# Fitting a minibinder to a flavin reductase

The surface this binder covers on flavin reductase from Micromonospora is largely helical, mixing leucine and tyrosine with glutamine and arginine, and is bordered by a loop near the N-terminus. The 93-residue minibinder meets it mainly with β-strands. Every structure and outcome here is a computed prediction, untested in the lab.

Target sequence: MTDIPTIHAPCRPDWSCAACKQEWPCVVRKQQLKYLYQGNPVELGNQLRALMEQAGADLPALTEEQLADRFIGWSERPIATPDHS

Starting binder: SSSRIESLIKFPNFVILRLKDEPNRIILLEVFYDKEKNQYGVSIEEDKKNGKGFLELEKPKIVYLSKDDYIELSVAIRKGDAEKIYDIYIRLQ

Co-folded model of the target and the binder:
């Protein structure tokens, strides 16, 4: 492997998470971003919209509603905590 | 109180640290086990824009760890031991 993988960044053009292979933004990155922005959903949403526009160009099968739900909708909901081991 | 750590936000496998001497600097540490490589590791992401830079896709630093070092860091994260976490972070630099 010649590339060093990022942990929770999108792979283009399929927009999968480089670390966990879920759709980006993945569950872990959503949790990280929610806390990094500390309840400032306007700023988070503004930055996510730029990424959503790039994703729309890569993922033409998704509707505008599907893109918005995937990239923005979660930023307005409470963060679920993962199970403890 | 910690002389170096302003705040800590923890989850089982990652922690977000804010430093007293650099109030816009945020450090995100996430421990992981790579099943394909059979290796333990930690991902280190840093931002100097008070969190606003994390979506700018800066490259993280990945450090592979021995099992003992992974356990030590993981326990410190679960305990929220900010000084221990920061000491380990410095040693990984």

Initially, binder Ile9 and Phe11 rest on target Tyr35, Ile16 and Ile26 on target Leu36, and Phe14 and Leu28 on target Gln32. Binder Glu45 forms a salt bridge with target Arg29.

## Step 1: Ile9Val

What does a shorter side chain do in strand 1?

Result: Computed binding holds steady. Valine still touches target Tyr35, as binder Ile16 now does, so the missing carbon seems dispensable. The starting design stays.

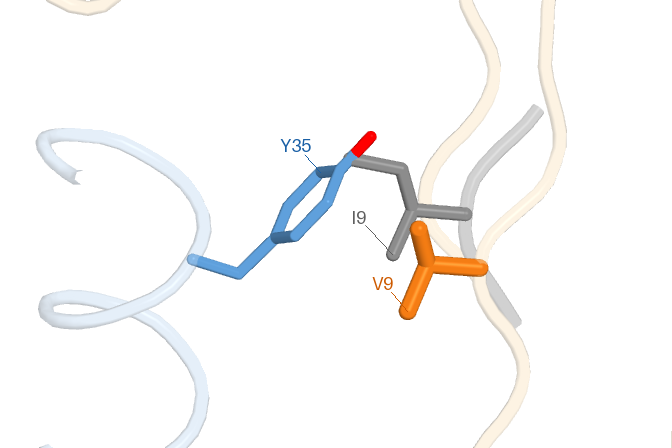
Ile9Val beside target Tyr35, with the old side chain gray, the new one orange and the target blue. These views use one predicted model apiece and draw its polar contacts as dashes; only those that persist from model to model count as bonds in the text.

## Step 2: Ser43Thr

Does an extra methyl group in strand 4 matter?

Result: There is little change in computed binding, and the mutation is dropped. Serine grazes target Ile7, whereas threonine rests on target Thr6. The pose shifts and binder Arg18 hydrogen-bonds to the backbone of target Leu36, without net benefit.

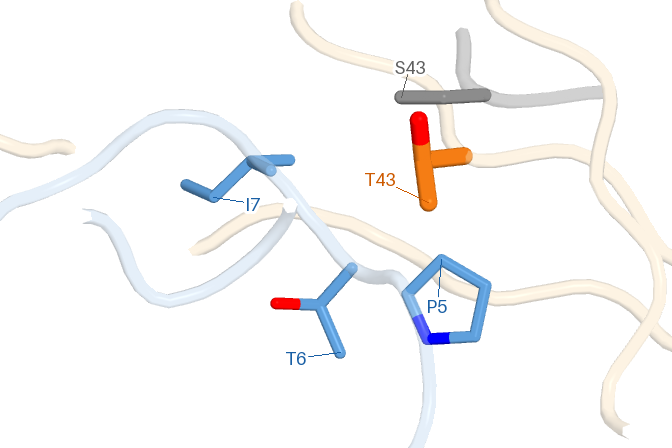
Ser43Thr with target Pro5, Thr6 and Ile7.

## Step 3: Leu28Arg

How does arginine fare in strand 3?

Result: Computed binding goes down sharply. Leucine lies against target Gln32, but the mutant cannot be placed reliably. A long, positive side chain probably fits poorly here, near target Arg29.

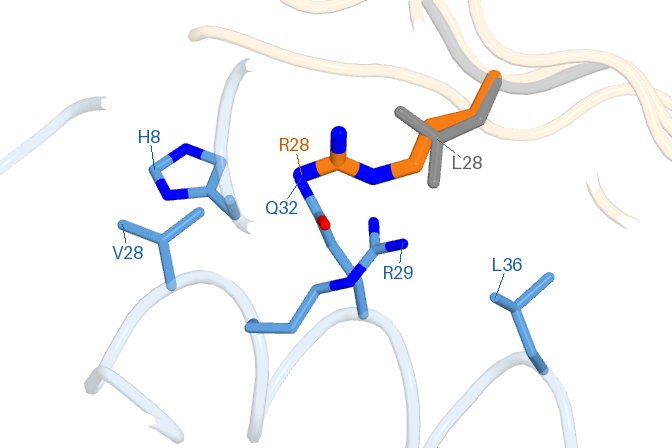
Leu28Arg laid onto the earlier pose, with target Arg29, Gln32 and Leu36.

## Step 4: Arg18Ile/Phe32Leu/Lys52Tyr

What if two positive charges go and a phenylalanine shrinks?

Result: Computed binding goes down. Beforehand, binder Arg18 and Phe32 have no steady target contact, and loop residue Lys52 only brushes target Tyr37, Glu43 and Gln47. The new pose is uncertain, and these contacts do not explain the loss.

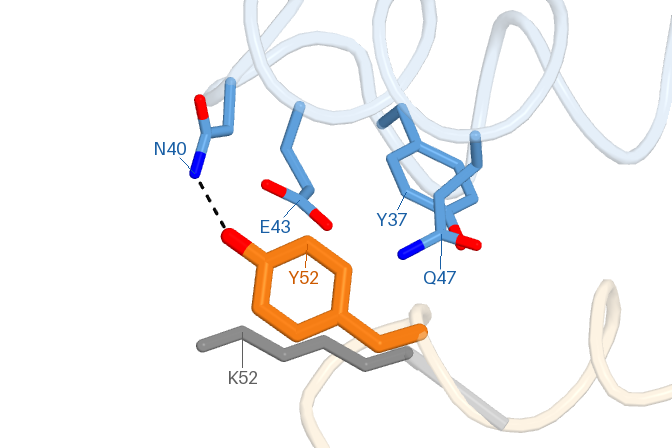
Lys52Tyr with target Tyr37, Asn40, Glu43 and Gln47.

## Step 5: Phe11Thr/Leu28Ala/Pro60Ser

What comes of smaller residues in two strands and a loop?

Result: Computed binding falls steeply, leaving no dependable pose. Binder Phe11 and Leu28 normally cover target Tyr35 and Gln32, while Pro60 skims target Ile7. Lost packing is a likely cause, though no single mutation can be blamed.

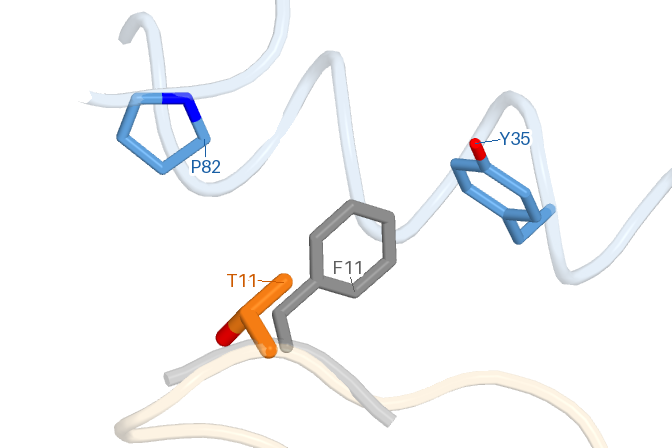
Phe11Thr laid onto the earlier pose, with target Tyr35 and Pro82.

## Step 6: Phe11Ile/Leu55Ile/Arg78Asn

How about two isoleucines in the strands and an asparagine in the helix?

Result: The trio sends computed binding far down, and the pose becomes unclear. Originally, binder Phe11 meets target Tyr35, Leu55 nestles among target Trp24, Leu33, Leu48 and Leu51, and Arg78 has no steady partner. Isoleucine is also hydrophobic but branches closer to the backbone, so shape may be the problem.

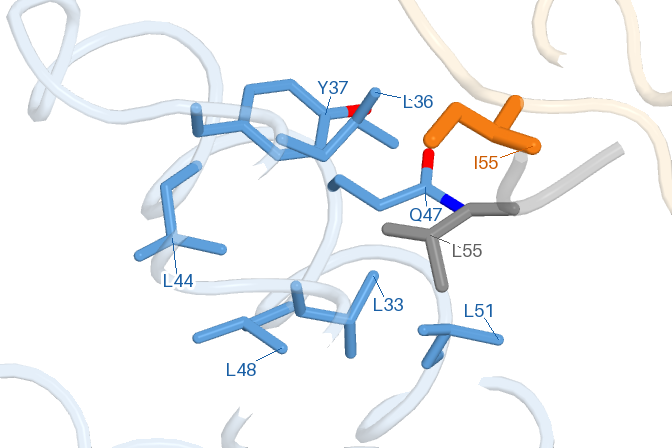
Leu55Ile with target Leu33, Gln47, Leu48 and Leu51.

## Step 7: Asp47Trp

What happens when a small acid in strand 4 becomes a large aromatic?

Result: Computed binding goes up strongly, making this the best design so far. Aspartate has no lasting target contact, whereas tryptophan lies against target Leu36, plausibly shielding its hydrophobic surface from water.

The pose also shifts. Binder Ile16 reaches target Tyr35, and Arg18 hydrogen-bonds to the target backbone at Tyr35 and Leu36. Meanwhile, binder Phe54 leaves target Leu36, and Leu55 leaves target Trp24 and Leu33. Trp47 is carried forward.

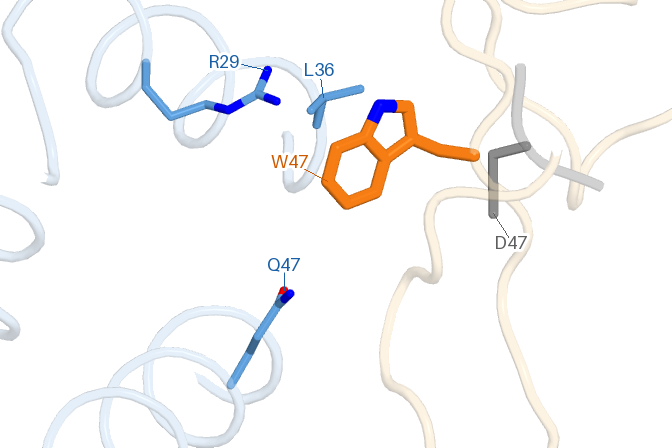
Asp47Trp with target Arg29, Leu36 and Gln47.

## Step 8: Phe54Lys

Does trading a ring for a charge in strand 5 make a difference?

Result: Computed binding stays level, so the mutation is set aside. Phenylalanine contacts target Asn46 and Gln47, while lysine lies against target Glu43. This polar patch appears to accept either.

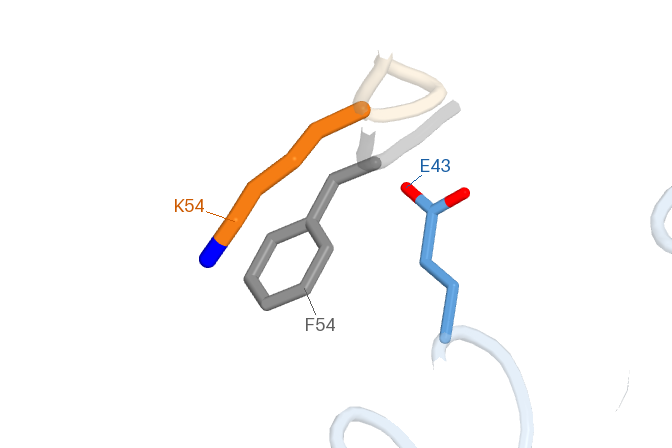
Phe54Lys near target Glu43, with the old binder laid onto the new pose.

## Step 9: Ile9Val/Ile26Lys/Phe54Lys

What do a valine and two lysines do together?

Result: No real change in computed binding follows, and none is kept. Binder Val9 retains target Tyr35, and Lys54 retains target Gln47. Like isoleucine, Lys26 packs against target Leu36, and it adds a hydrogen bond to that residue's backbone. This may offset the backbone bonds that binder Arg18 loses as the pose shifts.

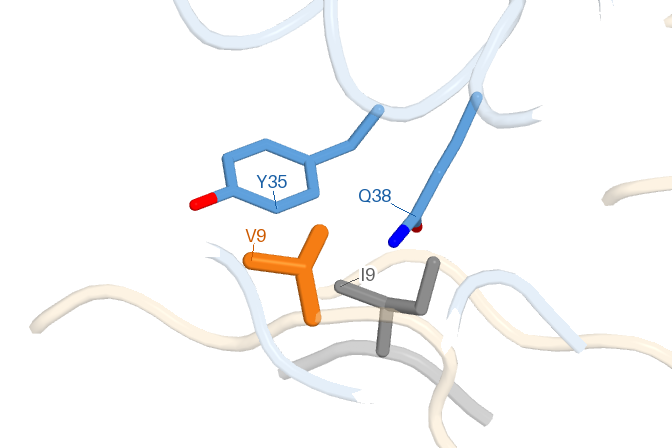
Ile9Val with target Tyr35 and Gln38.

## Step 10: Ser43Thr

How does this threonine behave with Trp47 in place?

Result: Computed binding is essentially unmoved, and serine stays. Threonine turns a glancing touch on target Thr6 and Ile7 into packing and hydrogen-bonds to Thr6. That bond may merely replace one with water.

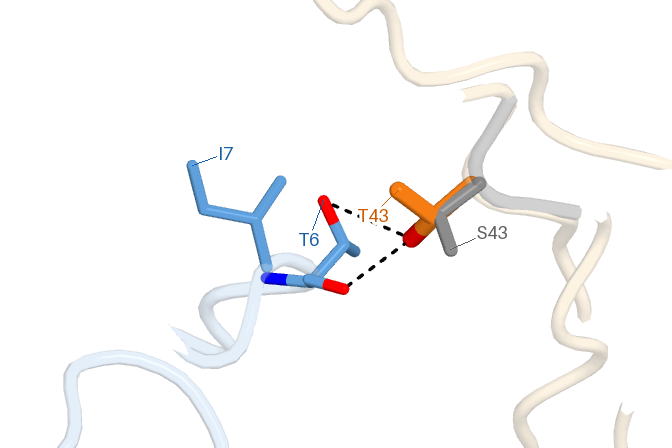
Ser43Thr with target Thr6 and Ile7.

## Step 11: Ile9Met/Arg18Gln/Phe32Tyr

What follows from one mutation in each of the first three strands?

Result: Computed binding remains about the same, and the set is left behind. Binder Met9 keeps target Tyr35 and adds target Pro82. Gln18 lacks arginine's hydrogen bonds to target Tyr35, Leu36 and Gln38, and Tyr32 loses phenylalanine's contact with target Thr6. Those contacts are apparently dispensable or compensated.

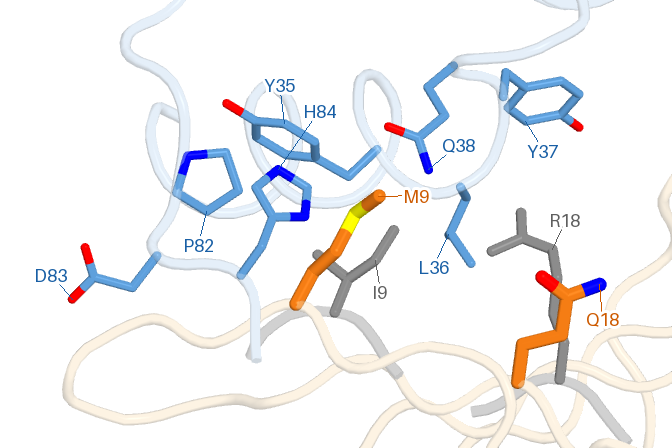
Ile9Met and Arg18Gln with target Tyr35, Leu36, Gln38 and Pro82.

## Step 12: Phe14Ala/Arg18Ser/Leu55Ser

What if three large side chains become small?

Result: Computed binding drops a long way, with no trustworthy pose. In the best design so far, binder Phe14 covers target Val28, Gln31 and Gln32, Arg18 bonds to the target backbone, and Leu55 sits on target Leu36 and Tyr37. Since step 11 tolerates losing arginine's bonds, missing hydrophobic bulk is the likelier, though unproven, cause.

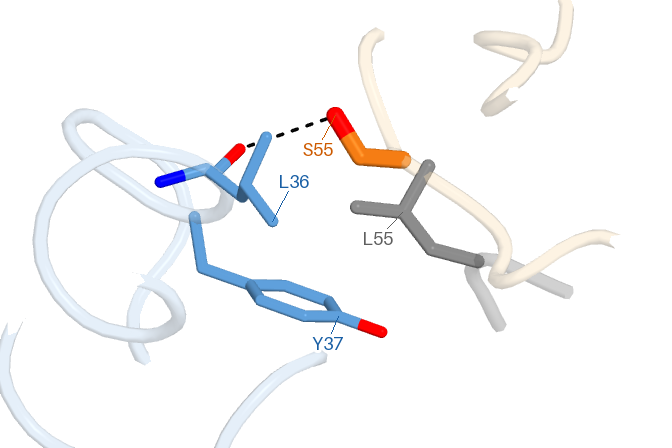
Leu55Ser with target Leu36 and Tyr37.

## Step 13: Arg18Glu

What does reversing a charge in strand 2 do?

Result: It brings computed binding down. Glutamate hydrogen-bonds to target Tyr35 but cannot donate to backbone carbonyls as arginine can. The pose shifts, and binder Ile26 loses target Leu36. Because glutamine is tolerated in step 11, the negative charge may matter more than the missing bonds.

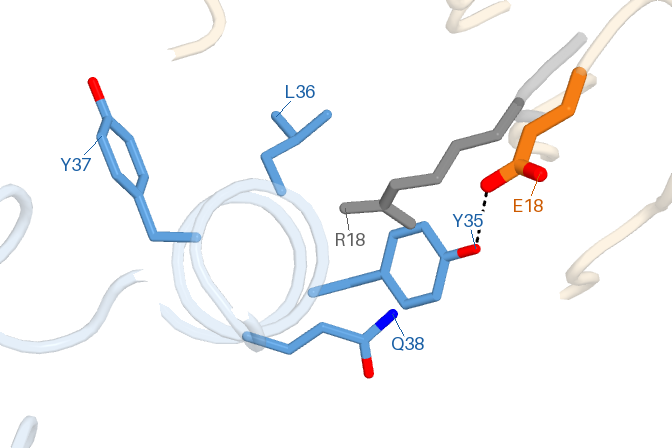
Arg18Glu with target Tyr35, Leu36, Tyr37 and Gln38.

## Step 14: Ser43Thr/Phe54Lys/Leu57Met

How do two familiar mutations combine with a methionine in strand 5?

Result: Computed binding goes up, and all three join the best design so far. Binder Thr43 grazes target Thr6 and Ile7 as serine does. Lys54 swaps packing on target Asn46 and Gln47 for light contact with Glu43 and Gln47, and Met57 brushes target Arg29 instead of Ile7.

Binder Trp47 now also reaches target Tyr37, which may explain the gain. Leu57Met is never tried alone, so its own effect cannot be separated from a joint one.

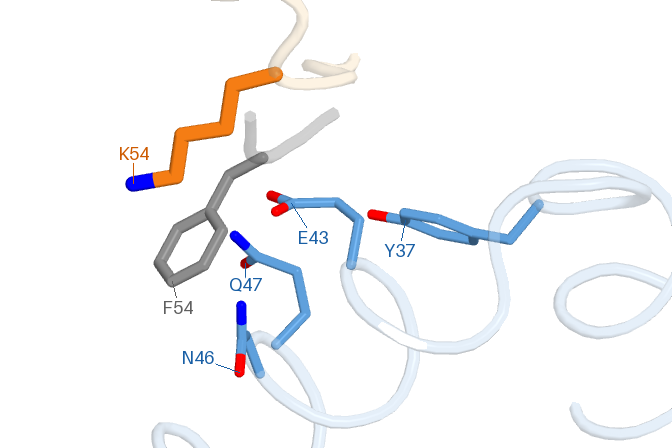
Phe54Lys with target Tyr37, Glu43, Asn46 and Gln47.

## Step 15: Ile62Val

Does trimming a side chain in strand 6 register?

Result: Computed binding hardly moves, and isoleucine is retained. It only skims target Ile4 and Thr6, and valine only skims target Pro5, suggesting a peripheral position.

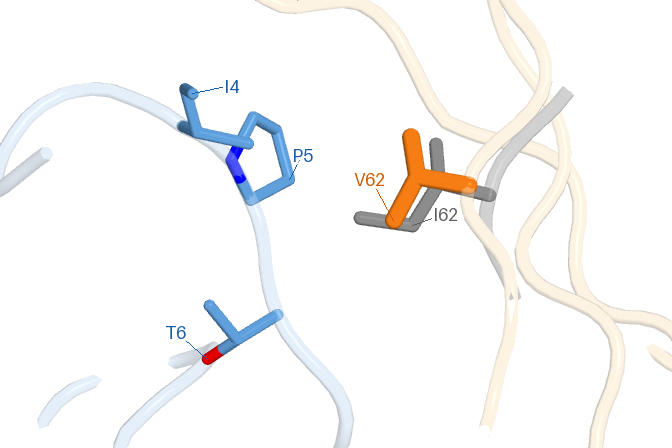
Ile62Val with target Ile4, Pro5 and Thr6.

## Step 16: Phe14Leu/Phe32Glu/Ile62Lys

What happens when two rings leave and two charges arrive?

Result: Computed binding goes down heavily. Binder Leu14 barely reaches target Val28 and Gln32, which phenylalanine covers, and Glu32 loses target Thr6, although Lys62 gains target Pro5. Binder Ile16 also leaves target Leu36, and Arg18 loses its backbone bonds. Looser packing on the helix may be responsible, but the mutations are not separated.

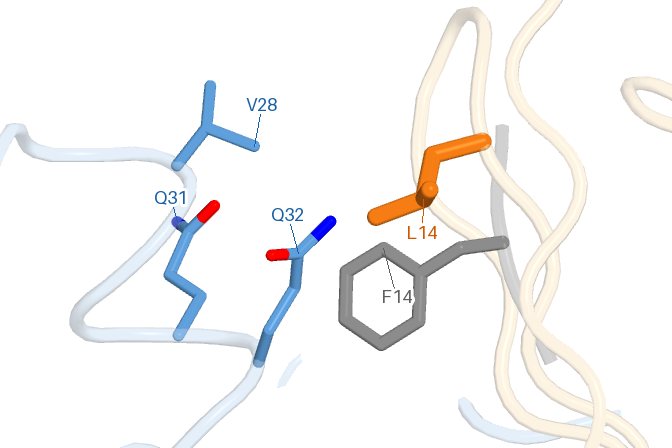
Phe14Leu with target Val28, Gln31 and Gln32.

## The final design: Ser43Thr/Asp47Trp/Phe54Lys/Leu57Met

The overall best comes from step 14, with a confidently modelled interface and computed binding far above the start.

Final sequence: SSSRIESLIKFPNFVILRLKDEPNRIILLEVFYDKEKNQYGVTIEEWKKNGKGKLEMEKPKIVYLSKDDYIELSVAIRKGDAEKIYDIYIRLQ

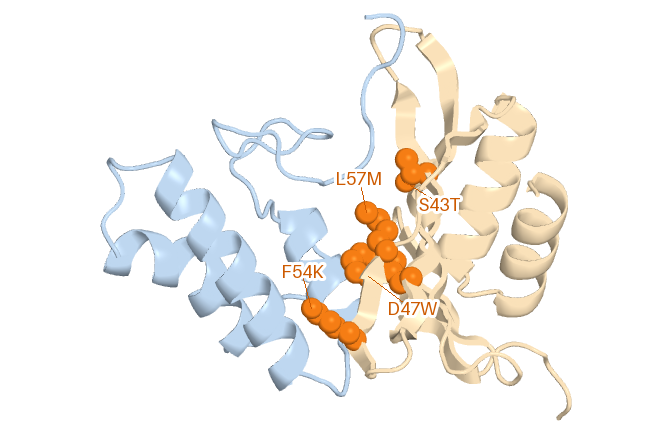
The final complex, with the target pale blue, the binder pale orange and the mutated side chains as orange spheres.

## What this target wants from a binder

The predictions favor hydrophobic cover over target Tyr35, Leu36 and Tyr37, supplied by binder Ile9, Phe11, Ile16, Ile26, Leu55 and Trp47, whose large ring brings the clearest single gain. Binder Phe14 and Leu28 extend that cover over target Gln32.

Polar partners complete the modelled interface: binder Glu30 with target His8 and Gln32, Glu45 with target Arg29, and Arg18 with the target backbone. The two glutamates are never varied, and position 18 appears to suit a hydrogen-bond donor. Binder positions 9, 43 and 54 allow some variety.

The predictions disfavor arginine at binder position 28, glutamate at 18, and combinations that shrink or reshape Phe11, Phe14, Leu28 or Leu55.